# Reshaping a minibinder's interface with a Paenibacillus CBM-cenC protein

The starting design was a three-helix minibinder of 66 residues, set against a CBM-cenC domain-containing protein from Paenibacillus.

Target sequence, possibly a single domain of that protein: MSNKLSIRSKKIELRRNQHGKHKRGAIKFVQNPGFTGPSFSPWVDVGEVYLSTIRPNVGDQSAFFAVQPGRSASLRQRVTLEAPGTLGYRLIYSILADRYNNRGAFQVSFLNTGIGRTFQLADVGFRNYQTFQIDFTSAAINNRSFVDLEFRVNGAGNRPSFLFLDTVVIVPRSS

Starting binder: MASDEEVREAEELLELLIEWWEDVRKRSREDRELMERAYRAVFDFLDWMDDKYGDEVIEEVRRRRR

This is the structural model for those sequences.
């Protein structure tokens, strides 16, 4: 289990990483990573964020932020980290901005940890989804058994701020 | 190829889209299916603009709105 793989290879590896005669070994930290089904559950949504079929990355739906100037919207999930002995993790997520309505900001945060990243929407690609990652150690989250993962868009300018989010996973990192 | 006239036209269409969108948002805020159809129309219009004006005009519009 020492393979360090690309995002595509990691998805294949996760599906194929079965041992013994039962399919029990796949660790799934983030629930509903593709925003499938009729609701955001178990994500908690606040504000102007919607399930949408307009610009899916993988599957049929993505999370679509359509946030008025001066307002915000968020998706939040408490993620249980069930792999004791894991020294680190990698958050992987994919985003797509709008070509014309690119004012505002997008934030990825692990709440109360200081870990996260801020994007200006003007710097996010609008042709194809771009995939990003955040690596963090168990020590950086005080060896907690969970993190509170939040995605947030803050609207700005004089037009709605549009952002699509899809394909949100956390994987363990080796060594 | 990115003429001032084309850039102005594209900017005006975006402003009209904003006005139209605000009306749609008010009508659809409690109806998720109507909201989805409305936003699909918005993105269909933006795709049409991409076809009509091309990258050079679009990038100039983006540059001017910074």
């Amino acid at each position: 289990m020492s393979n360090k793989l690309s995002i595509r290879s990691k998805k294949i590896e996760l599906r194929r990483n079965q041992h013994g005669k039962h399919k029990r070994g796949a660790i799934k930290f983030v629930q509903n990573p593709g925003f499938t089904g009729p609701s955001f559950s178990p994500w908690v949504d606040v504000g102007e964020v919607y399930l949408s079929t307009i610009r899916p990355n993988v599957g049929d739906q993505s999370a679509f932020f359509a946030v008025q100037p001066g307002r915000s919207a968020s998706l939040r999930q408490r993620v249980t980290l069930e792999a004791p002995g894991t020294l680190g993790y990698r958050l992987i997520y994919s985003i797509l901005a709008d070509r014309y309505n690119n004012r505002g900001a997008f934030q990825v945060s692990f709440l109360n940890t200081g870990i996260g990243r801020t994007f200006q929407l003007a710097d996010v690609g609008f042709r194809n989804y771009q995939t990003f990652q955040i690596d963090f150690t168990s020590a950086a989250i005080n060896n907690r058994s969970f993190v509170d993962l939040e995605f947030r868009v803050n609207g700005a300018g004089n037009r709605p701020s549009f952002l699509f989010l899809d394909t949100v996973v956390i994987v363990p990192r080796s060594s | 190829m990115a003429s001032d006239e084309e850039v102005r036209e594209a900017e005006e269409l975006l402003e009209l889209l904003i006005e139209w969108w605000e009306d749609v948002r008010k009508r659809s805020r409690e109806d998720r299916e109507l909201m989805e159809r409305a936003y699909r129309a918005v993105f269909d219009f933006l795709d049409w603009m991409d076809d009509k004006y091309g990258d050079e005009v679009i990038e100039e519009v983006r540059r001017r709105r910074r």

Nothing here was measured: all structures and binding effects were computational predictions.

The binder's second helix lay across the target's strands, placing binder Tyr39 and Phe43 on a largely aromatic patch. Its third helix ran beside arginine-rich target loops, while its first reached target Gln68, Tyr100, Arg159 and Pro160. Each variant was made from and compared with the best design so far, called the reference.

## The strand face

The first variant, p.Tyr39Lys + p.Arg40Met, altered the second helix. Binder Tyr39 had rested on target Tyr50, Phe64, Ala66 and Phe162, while binder Arg40 hydrogen-bonded to target Thr53 and leaned on Ile54. Judged against the reference, the variant's predicted hold was looser. It could not be placed with confidence, so its contacts were unknown. Putting a charge on an aromatic patch was a plausible cause, but either mutation could have been responsible.

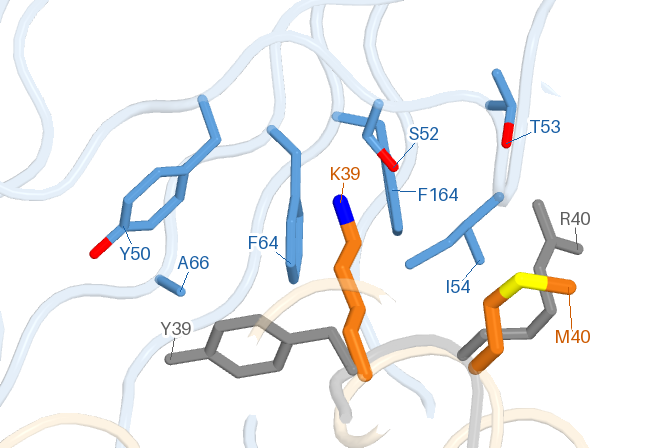
The p.Tyr39Lys + p.Arg40Met variant is laid onto the earlier pose, with old side chains gray, new ones orange and target residues, including Tyr50, Thr53 and Phe64, blue. In every panel, a dashed line is a polar contact in that particular model; only those that persist from model to model count as bonds in the text.

In p.Arg32Lys, lysine replaced a binder arginine that only grazed target Asp45, Val49, Tyr50 and Leu51. The short version of the prediction: likely better binding. Lys32 formed a salt bridge with target Asp45, hydrogen-bonded to the backbone of target Gly47 and Val49, and lay against target Tyr50. Its compact charged tip probably fitted this cluster of oxygens better than arginine's broad one. This variant became the reference.

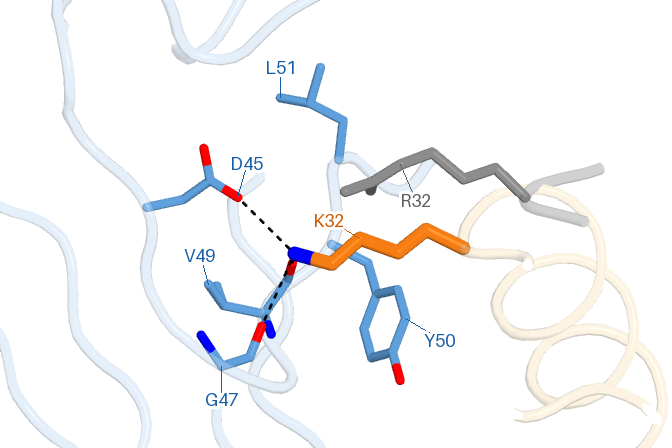
Mutation p.Arg32Lys is shown with target Asp45, Gly47, Val49 and Tyr50.

Binder Glu36, changed in p.Glu36Pro, had touched target Tyr50 and hydrogen-bonded to target Ser52. Per the model, the mutation probably lowered affinity. Proline made no lasting contact, and the binder sat differently. Besides removing the side-chain hydrogen bond, it may have distorted the helix, since proline lacks a backbone amide hydrogen.

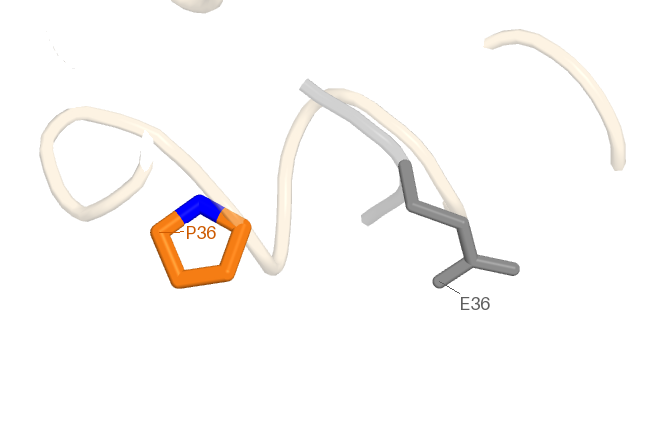
Mutation p.Glu36Pro is shown with the old binder laid onto the new pose.

## The target's Asp98–Asn101 loop and nearby strands

Next, p.Leu46Arg replaced a second-helix leucine that rested on target Tyr100. In the computed run, it appeared to boost binding. Arg46 still touched that ring and added a salt bridge with target Asp98, although some first-helix contacts disappeared. Arginine's hydrocarbon stem likely did leucine's job while its tip reached the acid. The mutation was carried forward.

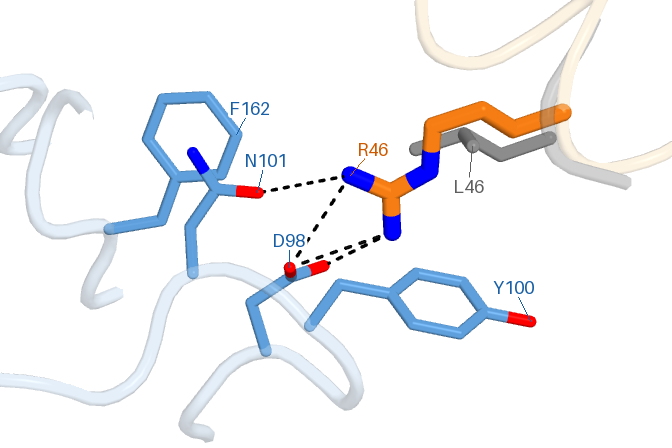
Mutation p.Leu46Arg is shown beside target Asp98, Tyr100 and Asn101.

On the third helix, p.Glu59Asp shortened a glutamate that lay against target Arg99 and paired with its charge. Against the reference, binding was predicted to be about unchanged. Asp59 kept the salt bridge without the packing, which suggested that the packing mattered little. The reference kept Glu59.

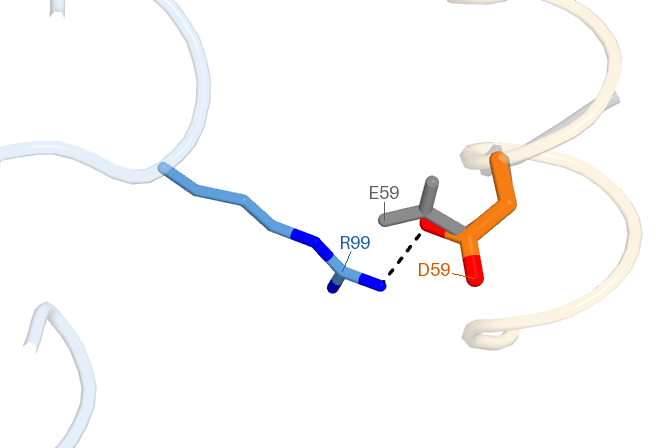
Mutation p.Glu59Asp is shown with target Arg99.

The same substitution on the second helix, p.Glu36Asp, affected the glutamate contacting target Tyr50 and Ser52. Judged against the reference, the modelled hold was far looser. Asp36 merely brushed target Leu51 and Ser52, losing both the hydrogen bond and the contact with target Tyr50. Because the charge was unchanged, reach seemed to be what this position needed.

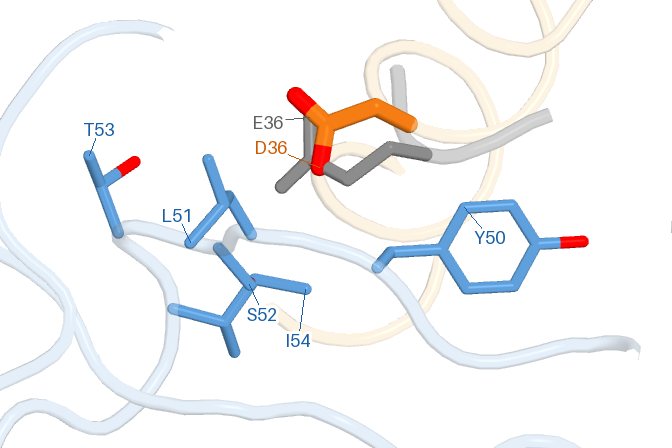
Mutation p.Glu36Asp is shown along target residues Tyr50 to Ile54.

With p.Glu59Tyr, an aromatic ring replaced the binder acid paired with target Arg99. In short, the prediction was likely no change. Tyr59 had no persistent target contact, implying that even the salt bridge was dispensable, perhaps because binder Asp55 also engaged that arginine. Glu59 again stayed.

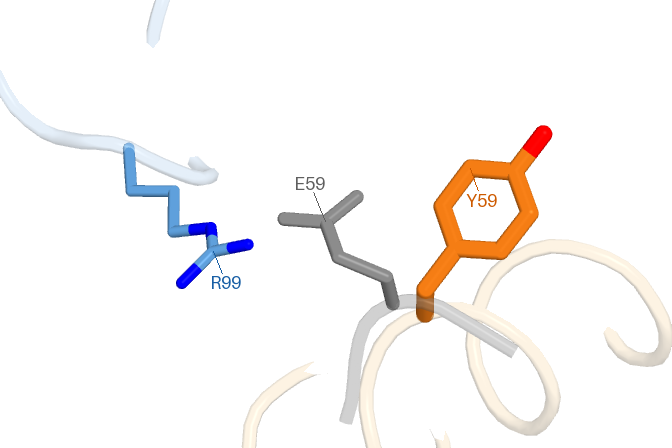
Mutation p.Glu59Tyr is shown with target Arg99.

The variant p.Arg25Leu + p.Phe43His + p.Asp50Glu spanned two helices. Binder Arg25 had skimmed target Gln68, binder Phe43 had nestled among target Ile54, Arg55, Phe64, Phe162 and Phe164, and binder Asp50 had hydrogen-bonded to target Tyr100. Per the model, the combination probably lowered affinity sharply, and no reliable placement emerged. A smaller, more polar ring in the hydrophobic patch was a reasonable suspect, but that mutation was not tested alone.

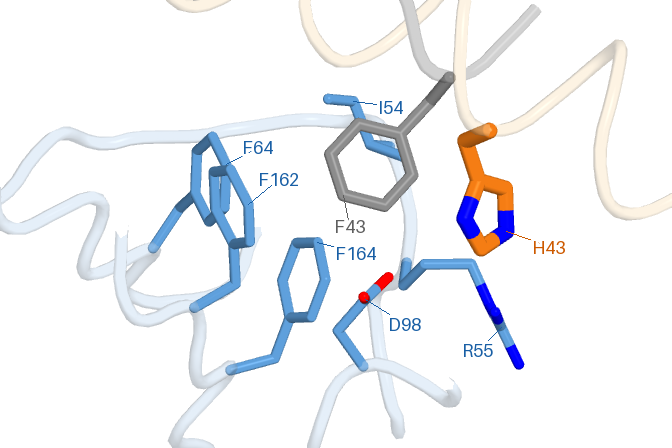
Mutation p.Phe43His is shown among target Ile54, Arg55, Phe64, Phe162 and Phe164.

In p.Asp50Glu + p.Asp55Glu, two binder acids were lengthened: the one hydrogen-bonded to target Tyr100 and the one salt-bridged to target Arg99 and Arg127. By the run's predictions, the pair appeared to strengthen binding. Binder Glu50 switched to a salt bridge with target Arg99, while binder Glu55 kept its predecessor's partners. Longer side chains may have met these arginines more comfortably, though neither mutation could be credited separately. Both entered the reference.

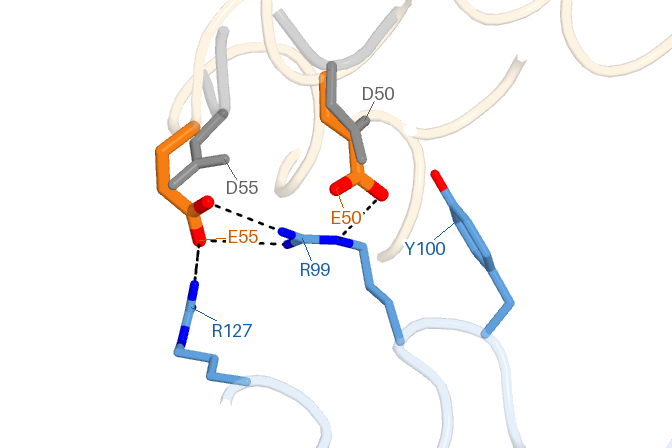
Mutations p.Asp50Glu + p.Asp55Glu are shown with target Arg99, Tyr100 and Arg127.

Mutation p.Arg62Phe replaced a third-helix arginine that touched target Arg99 and Tyr100, close to the former's positive charge. Against the reference, it was predicted to make a better binder. Phe62 settled against target Tyr100 and Arg159. Nearby, binder Arg46 gained a hydrogen bond to target Asn101, and binder Glu50 traded its salt bridge for packing and hydrogen bonding with target Tyr100. Relief of charge repulsion and added aromatic packing probably both helped. Phe62 was kept.

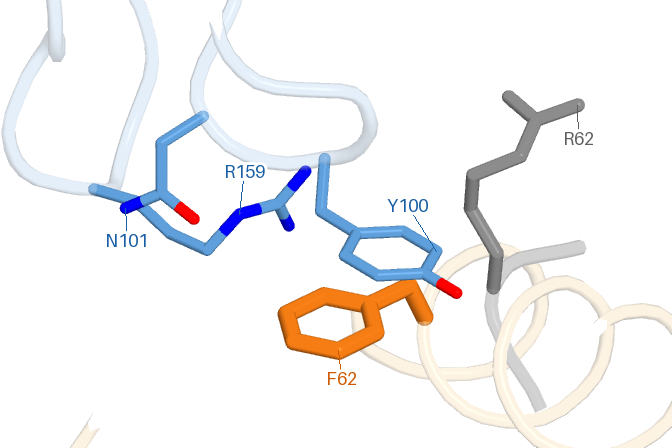
Mutation p.Arg62Phe is shown with target Tyr100, Asn101 and Arg159, with the old binder laid onto the new pose.

## Along the binder's second helix

The variant p.Lys32Met + p.Glu55Asp + p.Arg66Thr changed the lysine bound to target Asp45 and nearby backbone, the glutamate bridging target Arg99 and Arg127, and a terminal arginine that hardly reached target Asn158. Its predicted hold was looser than the reference's. Binder Met32 retained only its contact with target Tyr50, binder Asp55 no longer paired with target Arg127, and binder Thr66 made only glancing contact. The lost polar interactions likely explained the decline, although their shares could not be separated.

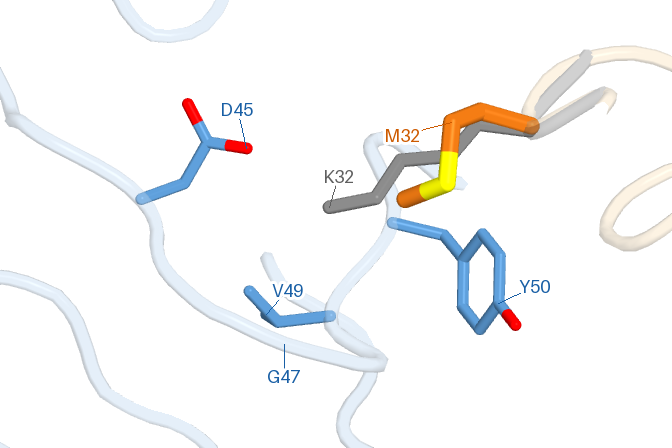
Mutation p.Lys32Met is shown with target Asp45, Gly47, Val49 and Tyr50.

Binder Arg46, replaced in p.Arg46Asn, had engaged target Asp98, Tyr100 and Asn101. The short version from the model: likely worse binding. Asn46 held on to none of them, presumably being too short to span the gap, and it had no charge to offer the target's acid.

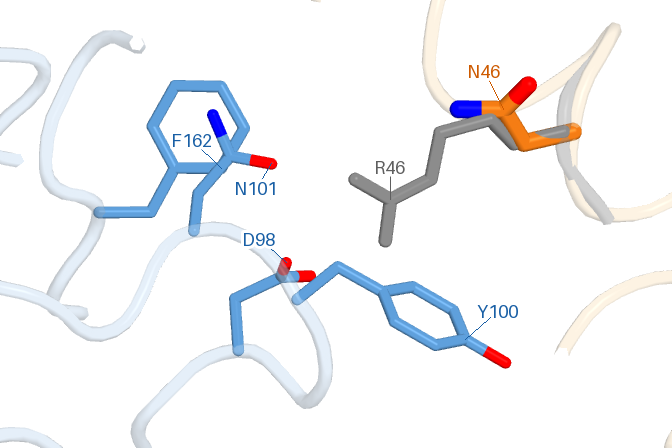
Mutation p.Arg46Asn is shown with target Asp98, Tyr100 and Asn101.

Mutation p.Tyr39Phe removed the hydroxyl from the binder ring lying on target Tyr50, Phe64, Ala66 and Phe162. Per the model, it probably did not alter affinity. Phe39 had the same partners, suggesting that the ring did the work. The reference retained tyrosine.

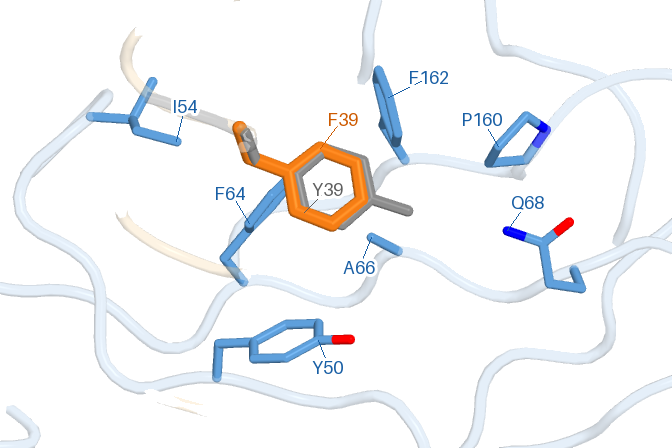
Mutation p.Tyr39Phe is shown among target Tyr50, Phe64, Ala66 and Phe162.

One helical turn away, p.Met35Tyr replaced a methionine resting against target Tyr50. In the computed run, it appeared to compromise binding. Tyr35 touched the same residue, but hydrogen bonds were lost from binder Glu36 to the target Thr53 backbone and from binder Arg46 to target Asn101. The bulkier, stiffer side chain may have nudged the helix.

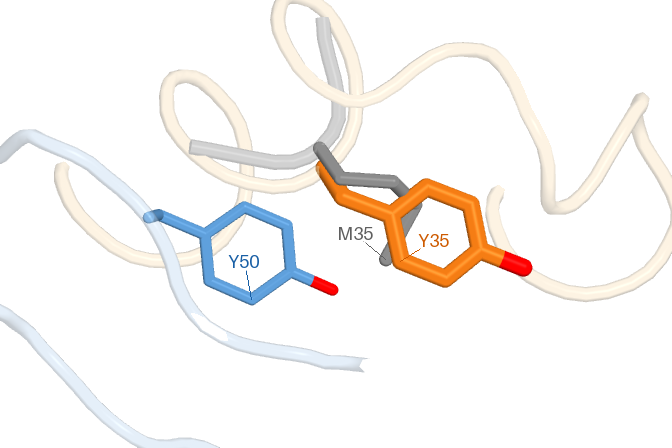
Mutation p.Met35Tyr is shown beside target Tyr50.

## The flanking helices and the target's basic loops

On the third helix, p.Ile58Val trimmed a side chain in contact with target Tyr100. Against the reference, it was predicted to leave a poorer binder. Val58 still touched the ring, so the contacts alone did not explain this. It may simply have buried less surface.

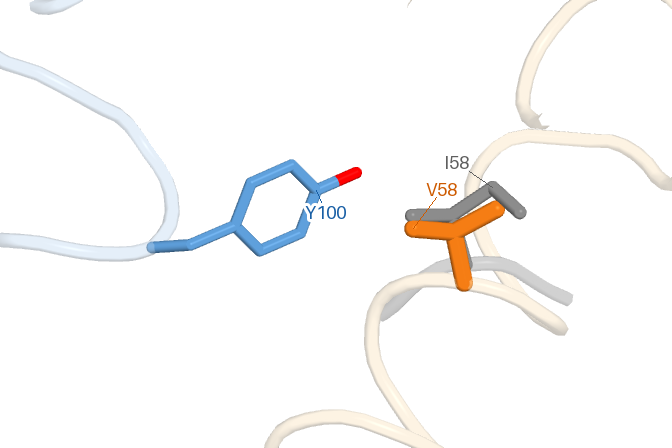
Mutation p.Ile58Val is shown beside target Tyr100.

On the first helix, p.Arg25Ser removed an arginine in only faint contact with target Gln68. Judged against the reference, the modelled hold was neither firmer nor looser. Ser25 made no consistent contact, and there had apparently been little to lose. The mutation was not adopted.

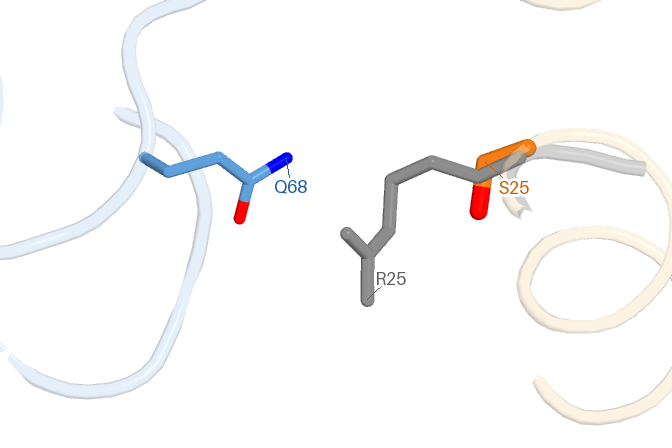
Mutation p.Arg25Ser is shown with target Gln68.

The variant p.Met35Leu + p.Glu50Trp + p.Glu55Tyr replaced the methionine on target Tyr50, the glutamate bonded to target Tyr100, and the glutamate paired with target Arg99 and Arg127. The prediction, in brief: likely much worse binding. Binder Leu35 kept its partner, while binder Trp50 and Tyr55 both lay against target Arg99, the tyrosine hydrogen-bonding to it. Glu55's salt bridges were gone, and binder Arg46 lost target Tyr100 and Asn101. Exchanging acids for bulky rings beside a basic loop was the probable cost, though no mutation was isolated.

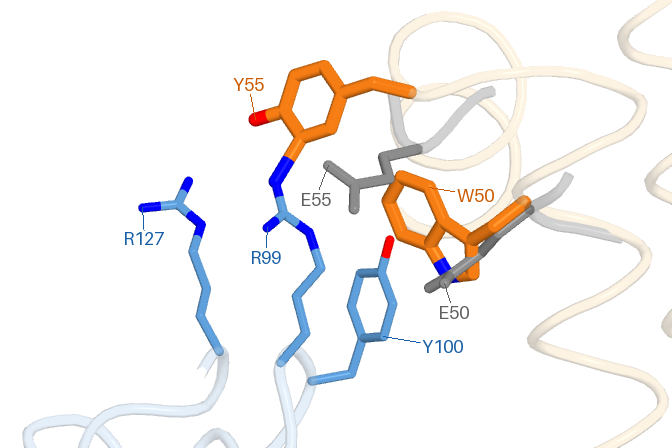
Mutations p.Glu50Trp + p.Glu55Tyr are shown with target Arg99, Tyr100 and Arg127.

In p.Glu30Gly + p.Ile58Leu + p.Arg66Glu, the replaced residues were a loop glutamate with no regular target partner, the isoleucine on target Tyr100, and the terminal arginine grazing target Asn158. Per the model, the combination probably boosted affinity. Binder Gly30 remained unengaged, binder Leu58 kept the ring contact, and binder Glu66 formed salt bridges with target Arg103 and Arg159. The charge reversal offered the clearest explanation, but the gain belonged to the set, and all three mutations were kept.

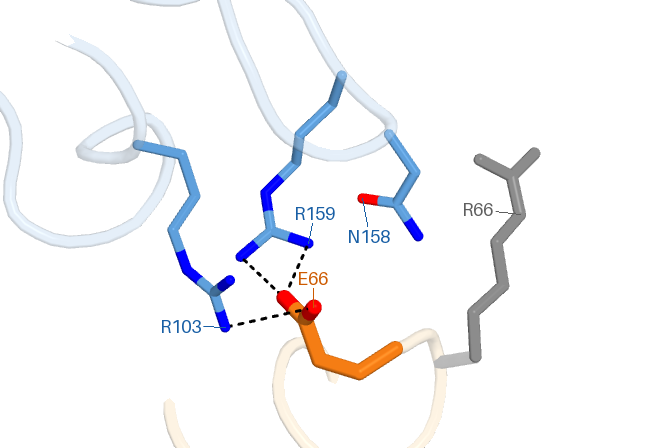
Mutation p.Arg66Glu is shown with target Arg103, Asn158 and Arg159.

## The whole interface

That variant was the best overall and was predicted to bind far better than the starting design, with a confidently modelled interface. It carried p.Glu30Gly + p.Arg32Lys + p.Leu46Arg + p.Asp50Glu + p.Asp55Glu + p.Ile58Leu + p.Arg62Phe + p.Arg66Glu.

Final binder: MASDEEVREAEELLELLIEWWEDVRKRSRGDKELMERAYRAVFDFRDWMEDKYGEEVLEEVFRRRE

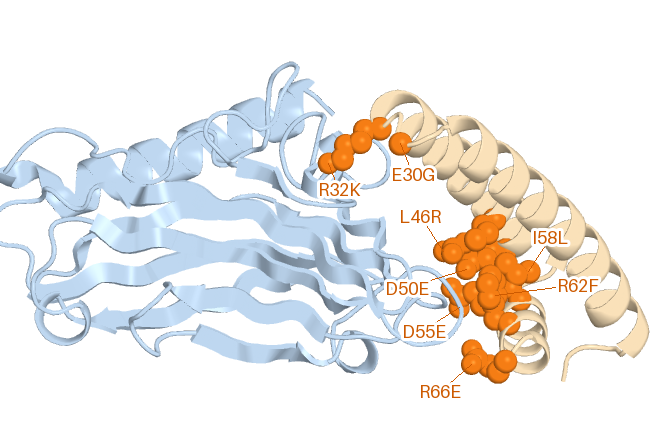
The final complex is shown with the target pale blue, the binder pale orange and side chains that differ from the start as orange spheres.

On the target's strands, the predictions favored hydrophobic aromatic rings at binder positions 39 and 43, with tyrosine or phenylalanine serving at 39. Beside these, they favored lysine at 32 for target Asp45 and nearby backbone, flexible methionine over tyrosine at 35, and a glutamate at 36 long enough to reach target Ser52.

Around target Tyr100, they favored arginine at binder position 46, which also paired with target Asp98, isoleucine or leucine at 58, and phenylalanine at 62. Glutamates at binder positions 50, 55 and 66 suited the arginine-rich loops, although that evidence came from combined mutations. Binder positions 25 and 59 tolerated the single substitutions tried.

The predictions argued against polar replacements in the aromatic patch, proline at binder position 36, shorter side chains at 36, 46 or 58, bulky rings in place of the acids at 50 and 55, and positive charge close to the target's arginines.